# Shaping a minibinder against a DUF4326 protein

Let's begin with the surface our binder covers: a helix with an exposed isoleucine, beside loops that offer a methionine and a mix of polar and charged side chains. It belongs to a DUF4326 domain-containing protein from an unclassified Caudoviricetes virus.

Here is the target: MVTKVVNMHKDRHFDIDITRNGMYGNPFILGKDGDRVNVINKFRDWIKGISCQEVEPIRRRSIVESLPSMKDKVLGCVCAPNPCHGDVYVDFIEGVEEIIC

And here is our 73-residue starting minibinder: NIRNSPAFRRKQRELTMILFRIYAILKGRIRLYRELVLGVPPPGDDEESDEEFALRYLIEAILEILLDRIAQQ

The two are predicted to dock like this:
Amino acid sequence: MVTKVVNMHKDRHFDIDITRNGMYGNPFILGKDGDRVNVINKFRDWIKGISCQEVEPIRRRSIVESLPSMKDKVLGCVCAPNPCHGDVYVDFIEGVEEIIC
Amino acid sequence: NIRNSPAFRRKQRELTMILFRIYAILKGRIRLYRELVLGVPPPGDDEESDEEFALRYLIEAILEILLDRIAQQ
Repeated sequence: MVTKVVNMHKDRHFDIDITRNGMYGNPFILGKDGDRVNVINKFRDWIKGISCQEVEPIRRRSIVESLPSMKDKVLGCVCAPNPCHGDVYVDFIEGVEEIIC
Repeated sequence: NIRNSPAFRRKQRELTMILFRIYAILKGRIRLYRELVLGVPPPGDDEESDEEFALRYLIEAILEILLDRIAQQ
């Protein structure tokens, strides 16, 4: 099994809610904080700890330390098939990208 | 440093999960009140109002307070 992102409105089965209704939501809001690419890149840099360090630092730390427990889980978002921060989670969990704290 | 211990970090993750579930419950109740009483349709699933953003900020402040108390024990 691999880590994947599903749209929770199209698929009833998911293991982890990655929306803003839990701890895994993107703090950067589409429109407010940029277009779709910008908010995803802000999220990526935020998780890496290289920018926006003042934004929800406790939640960021908790997310980073929870990443191993998200491996091989189905991540439920409301965005798919549009790109979202769930794709960033997959990149980090599957070792495509590393976090340097 | 106590804040770097595995036990403290576990509590931090657990409290983060709990408090952001509380955020979701409060957000849902506020959205329901605004819709049913004030006639304001709720934001979309991937949207967040300025008031809801402020609530998230307060959740982080509560987390900080709780973790400071735990670190003092």

The binder meets this surface with two helices and the acidic loop between them. Every structure and binding outcome we discuss is computed, and none is measured. We compare each mutant with the baseline, the best design up to that point.

## 1. E60I/L67R

We start with E60I/L67R, and predicted affinity decreases. The binder's Glu60 hydrogen-bonds to the backbone of target Ile58 and Arg59, which an isoleucine side chain cannot do. Arg67 keeps leucine's contact with target Ile58. The missing bonds are a plausible cause, but either substitution could contribute.

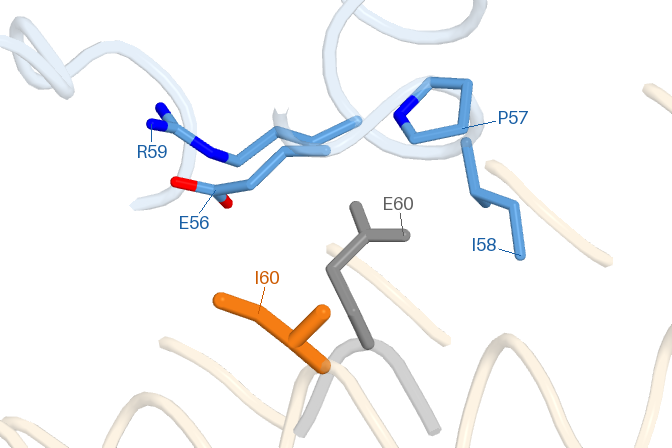
E60I near target Glu56, Ile58 and Arg59, with the old side chain gray, the new one orange and target residues blue. The close-ups each come from a single predicted structure, whose polar contacts are dashed; a bond that most other predictions lack is treated as absent in the text.

## 2. L67Y

L67Y alone brings a large predicted loss. Tyrosine still rests against target Ile58, while binder Asp50 loses its salt bridge to target Lys32. Perhaps the bulky ring fits less well than leucine, though the local contacts don't show why.

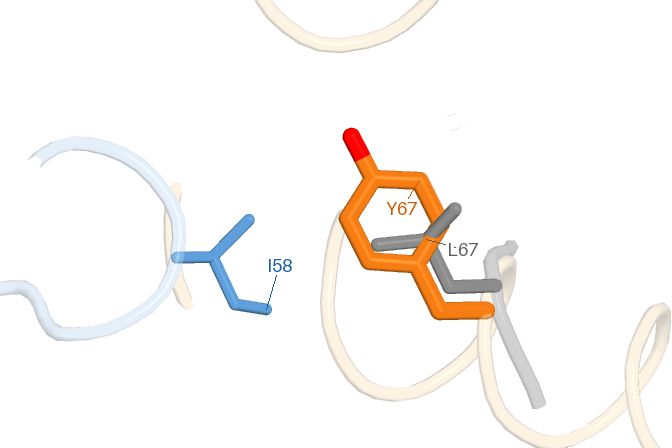
L67Y beside target Ile58.

## 3. R21M/K27F

With R21M/K27F, the predicted effect is strongly negative. In the baseline, binder Arg21 has no stable partner, while Lys27 hydrogen-bonds to target Asn21. Phenylalanine cannot supply that bond, but the mutant cannot be placed reliably, so this explanation is tentative.

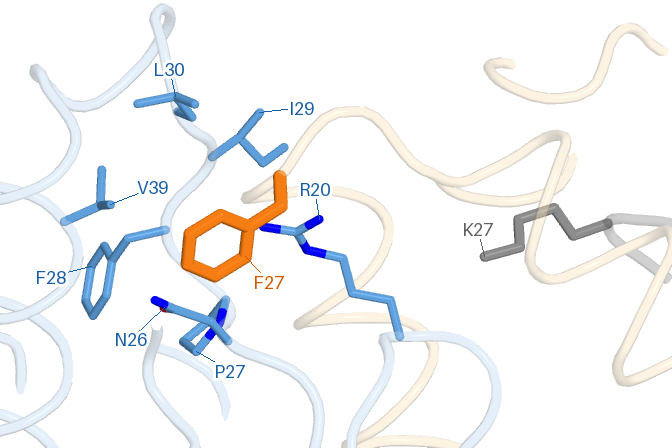
K27F, overlaid on the baseline pose, near target Arg20, Pro27, Phe28 and Ile29.

## 4. A24G

Next comes A24G, a predicted gain. Alanine sits against target Asn21, whereas glycine only grazes it. On the binder's second helix, Glu64 now reaches target Ile58, and Glu60 loses its bond to the target's Arg59 backbone. Removing the methyl group may let the helices settle differently. We carry A24G forward.

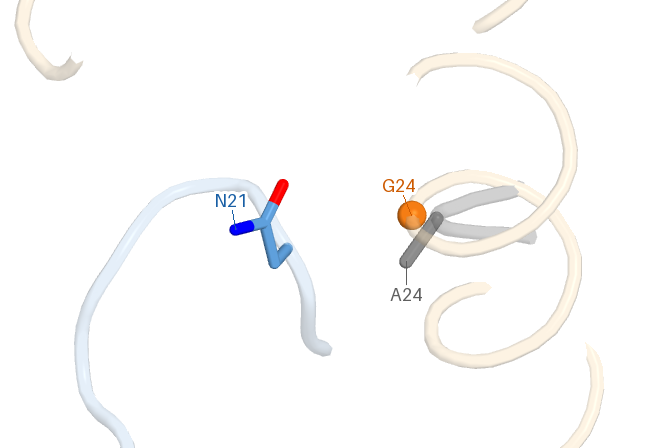
A24G beside target Asn21.

## 5. N4R/L67E

Predicted affinity decreases with N4R/L67E. Binder position 4 has little contact either way. Position 67 exchanges packing against target Ile58 for a salt bridge to target Arg61. That bridge may be a poor trade for hydrophobic contact, although the substitutions aren't separated here.

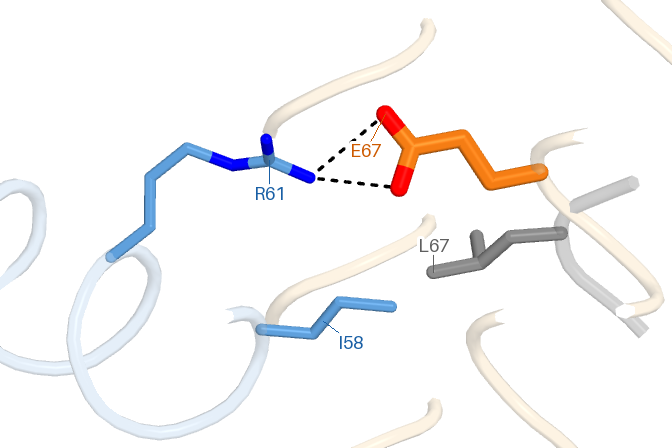
L67E with target Ile58 and Arg61.

## 6. R13M

R13M leaves predicted affinity essentially unchanged. Arginine, on the binder's first helix, lies against target Ser62 and forms a salt bridge with target Glu65; methionine touches target Ser66 instead. The bridge seems dispensable, and the baseline stays.

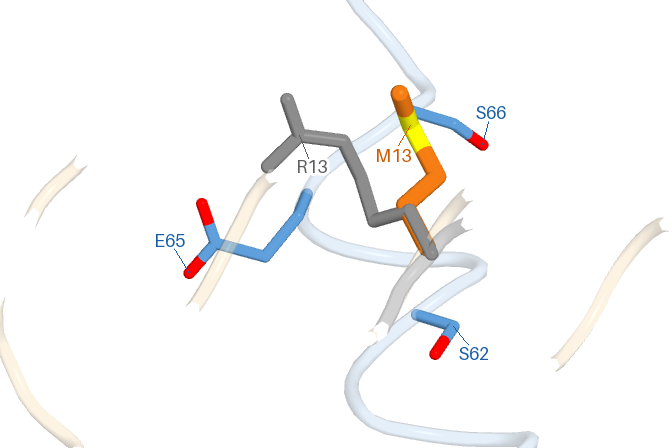
R13M near target Ser62, Glu65 and Ser66.

## 7. R9F/E60D

For R9F/E60D, we see a predicted loss. Phe9 contacts target Arg61 and Glu65, but the salt bridges from binder Arg9 and Arg13 to that glutamate disappear. The shorter Asp60 loses the bond to the target's Ile58 backbone while staying near the negative charge of target Glu56. Either change could be costly.

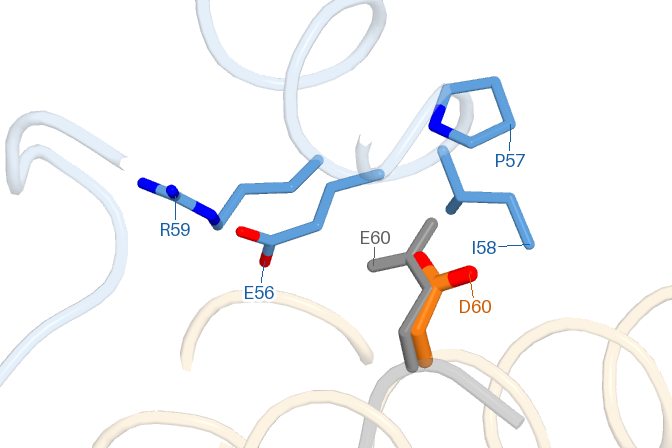
E60D near target Glu56, Ile58 and Arg59.

## 8. R13S/Y23W

The predicted effect of R13S/Y23W is about neutral. Serine still touches target Ser62 and Glu65 without the salt bridge, and binder position 23 gives up only a glancing contact with target Arg20. Both positions appear tolerant, and we keep the baseline.

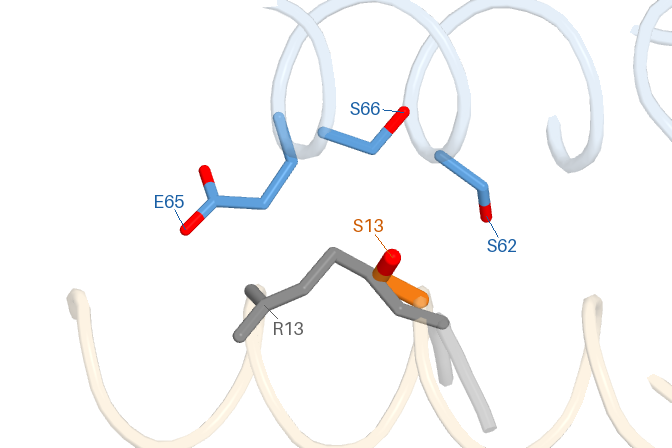
R13S beside target Ser62, Glu65 and Ser66.

## 9. D50L/R56A

D50L/R56A has a negative predicted effect. The binder's second helix gives up its salt bridges from Asp50 to target Lys32 and from Arg56 to target Glu56. The nonpolar replacements hardly reach those partners, so they probably offer little in return.

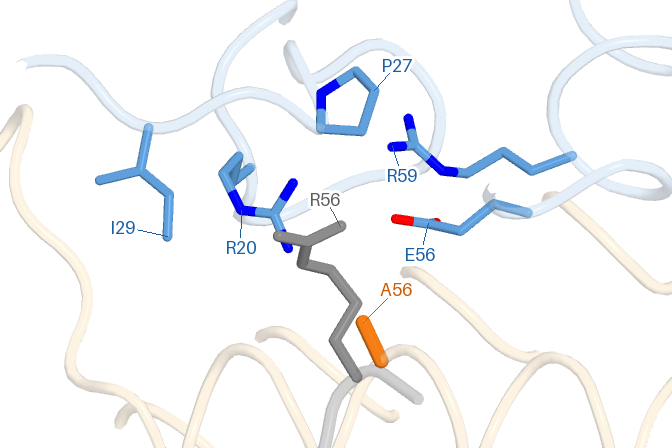
R56A near target Arg20, Glu56 and Arg59.

## 10. K27Y

With K27Y, predicted affinity decreases. Lysine's hydrogen bond to target Asn21 disappears, and tyrosine only brushes target Arg20 and Asn21. Binder Asp46 also switches its salt bridge from target Arg20 to target Arg36. A flexible amine seems to suit this spot better than a ring.

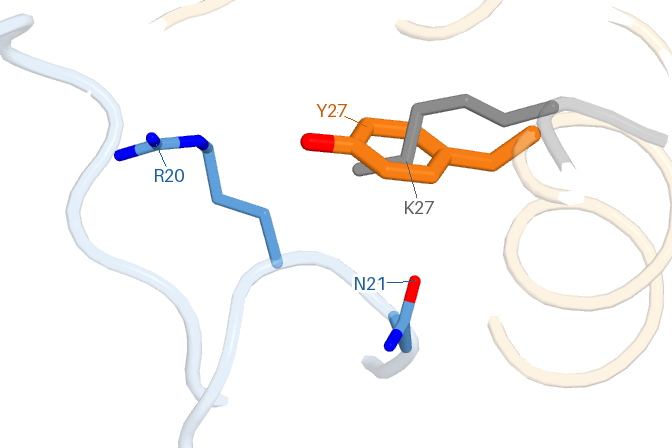
K27Y beside target Arg20 and Asn21.

## 11. F20R/R56K

F20R/R56K produces a large predicted loss. In the baseline, binder Phe20 nestles against target Gly22, Met23 and Arg59, and Arg56 pairs with target Glu56. The mutant has no dependable docked structure. We can only suspect that replacing the ring with a positive charge near target Arg59 is unfavorable, and lysine may contribute too.

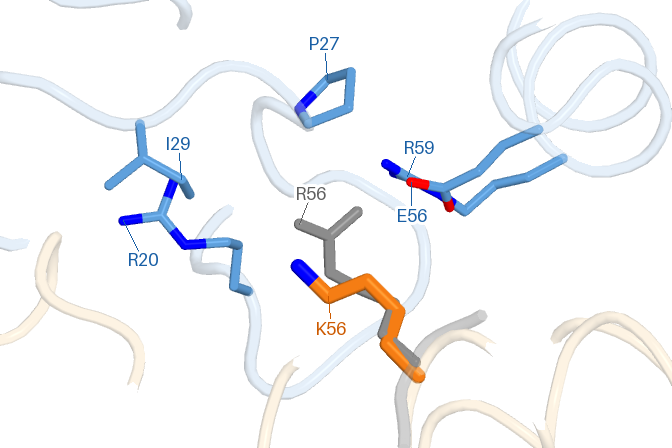
R56K, overlaid on the baseline pose, near target Arg20, Glu56 and Arg59.

## 12. K27E

Now a charge reversal, K27E, and the predicted effect is negative. Glutamate scarcely reaches target Asn21, and binder Asp46 again shifts its salt bridge to target Arg36. Together with the tyrosine result, this suggests that lysine's hydrogen bond is worth keeping.

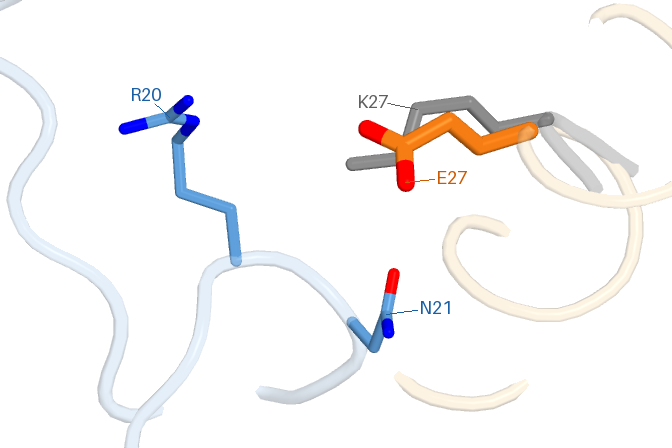
K27E beside target Arg20 and Asn21.

## 13. R13I/R56Y

Predicted affinity increases with R13I/R56Y. Isoleucine keeps the packing against target Ser62 and Glu65 without the salt bridge. Tyrosine replaces the bridge to target Glu56 with hydrogen bonds to target Glu56 and Arg59, possibly easing repulsion from the latter. Binder Glu48 also takes over from Asp46 in pairing with target Arg20. We can't divide the credit, and both substitutions join the baseline.

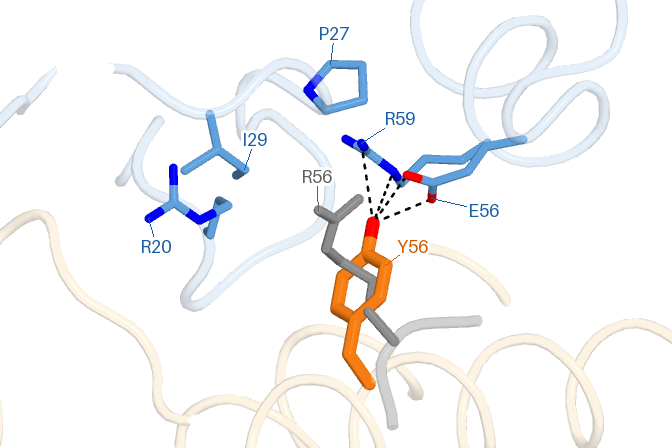
R56Y near target Arg20, Glu56 and Arg59.

## 14. E48R

In the binder's loop, E48R gives a large predicted loss. The salt bridge to target Arg20 becomes a meeting of positive charges, and binder Asp45 loses its hydrogen bond to target His9. Repulsion is a likely cause, even though binder Asp46 resumes its pairing with that arginine.

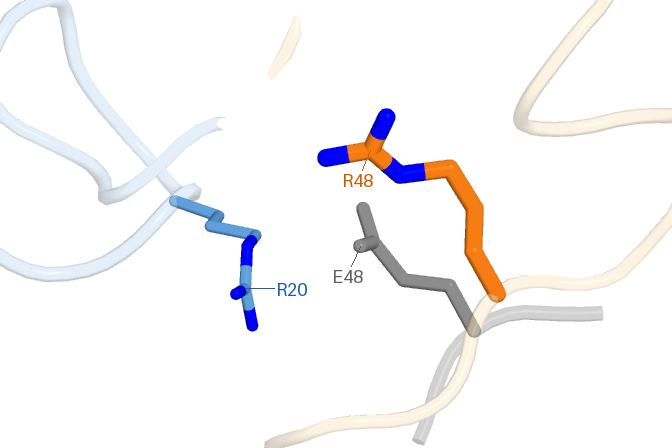
E48R beside target Arg20.

## 15. I13R/F20W

For I13R/F20W, predicted affinity decreases. Arginine restores the bridge to target Glu65, and tryptophan touches the same target residues as phenylalanine. However, binder Glu60 and Glu64 lose packing against target Glu56 and Ile58, respectively. The larger ring might shift the binder, but its effect isn't isolated.

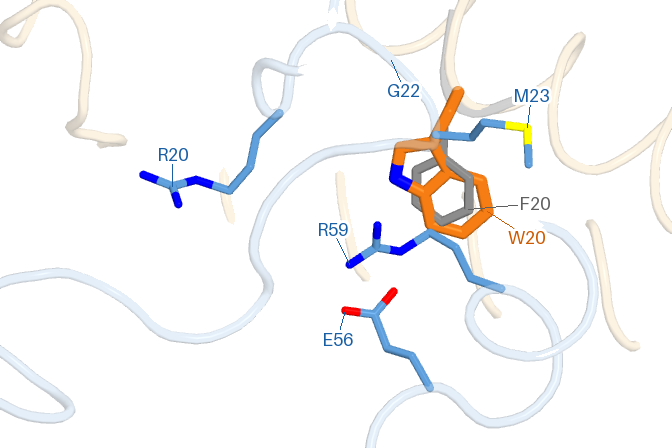
F20W among target Gly22, Met23 and Arg59.

## 16. Q12H/L63W

The predicted effect of Q12H/L63W is strongly negative. Binder Gln12 and Leu63 both contact target Ile58, and glutamine also hydrogen-bonds to its backbone. Rings on both helices may crowd that residue, though the mutant's placement is too uncertain to tell.

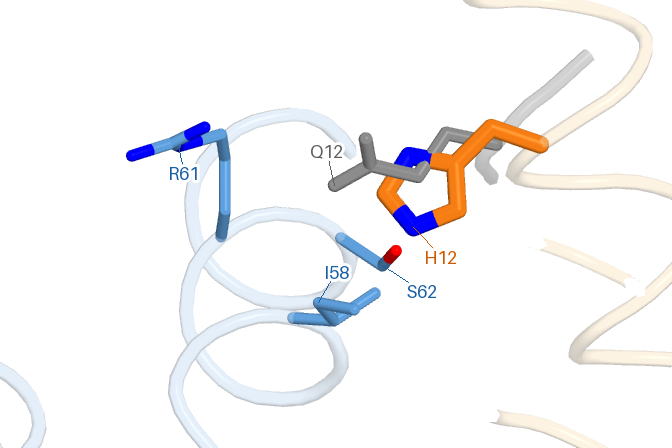
Q12H near target Ile58, Arg61 and Ser62.

## 17. Y56R/Y57Q

Y56R/Y57Q gives a predicted gain. Arg56 recovers its salt bridge to target Glu56, along with its proximity to target Arg59. Binder Tyr57 has no lasting contact, whereas glutamine hydrogen-bonds to the same target glutamate. Engaging it from neighboring positions may explain the gain, and we keep both substitutions.

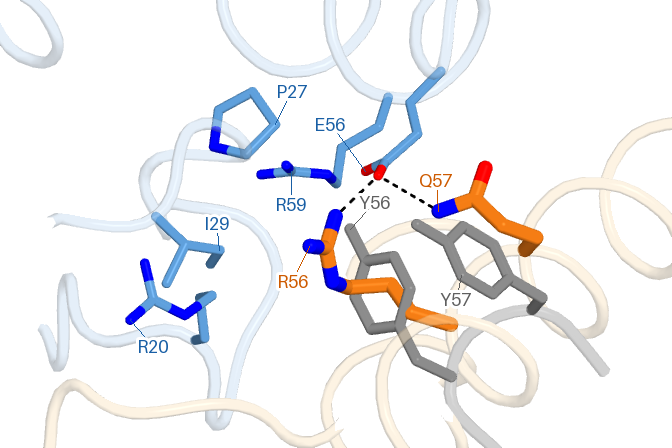
Y56R/Y57Q near target Arg20, Glu56 and Arg59.

## What this target wants

Mutant 17 is our best design overall: NIRNSPAFRRKQIELTMILFRIYGILKGRIRLYRELVLGVPPPGDDEESDEEFALRQLIEAILEILLDRIAQQ

It differs from the start by R13I/A24G/Y57Q, since position 56 returns to arginine, and its predicted gain over the start is large. The modelled interface is a confident one.

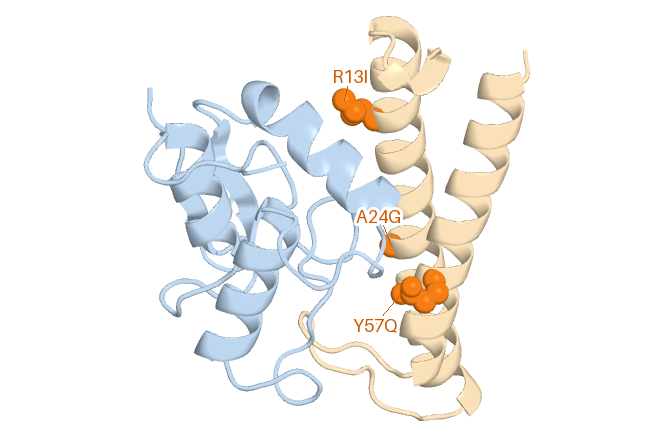
The final complex, with the target pale blue, the binder pale orange and side chains that differ from the start as orange spheres.

So what do the predictions favor? First, snug packing. Binder Gln12, Leu63 and Leu67 gather around target Ile58, while binder Thr16, Met17 and Phe20 cover target Met23. Every mutant that puts a bulkier ring or a charge at binder position 12, 20, 63 or 67 shows a predicted loss, though only L67Y is tested alone.

Second, they favor polar side chains with enough reach: binder Lys27 for target Asn21, binder Glu60 for the backbone of target Ile58 and Arg59, and binder Arg56 with Gln57 for target Glu56. They also favor acidic residues in and just after the binder's loop, facing target Arg20 and Lys32.

Finally, they prefer glycine to alanine at binder position 24, while position 13 tolerates several side chains and needs no salt bridge. The clearest things to avoid, judging from single substitutions, are arginine at binder position 48, tyrosine at 67, and tyrosine or glutamate in place of Lys27.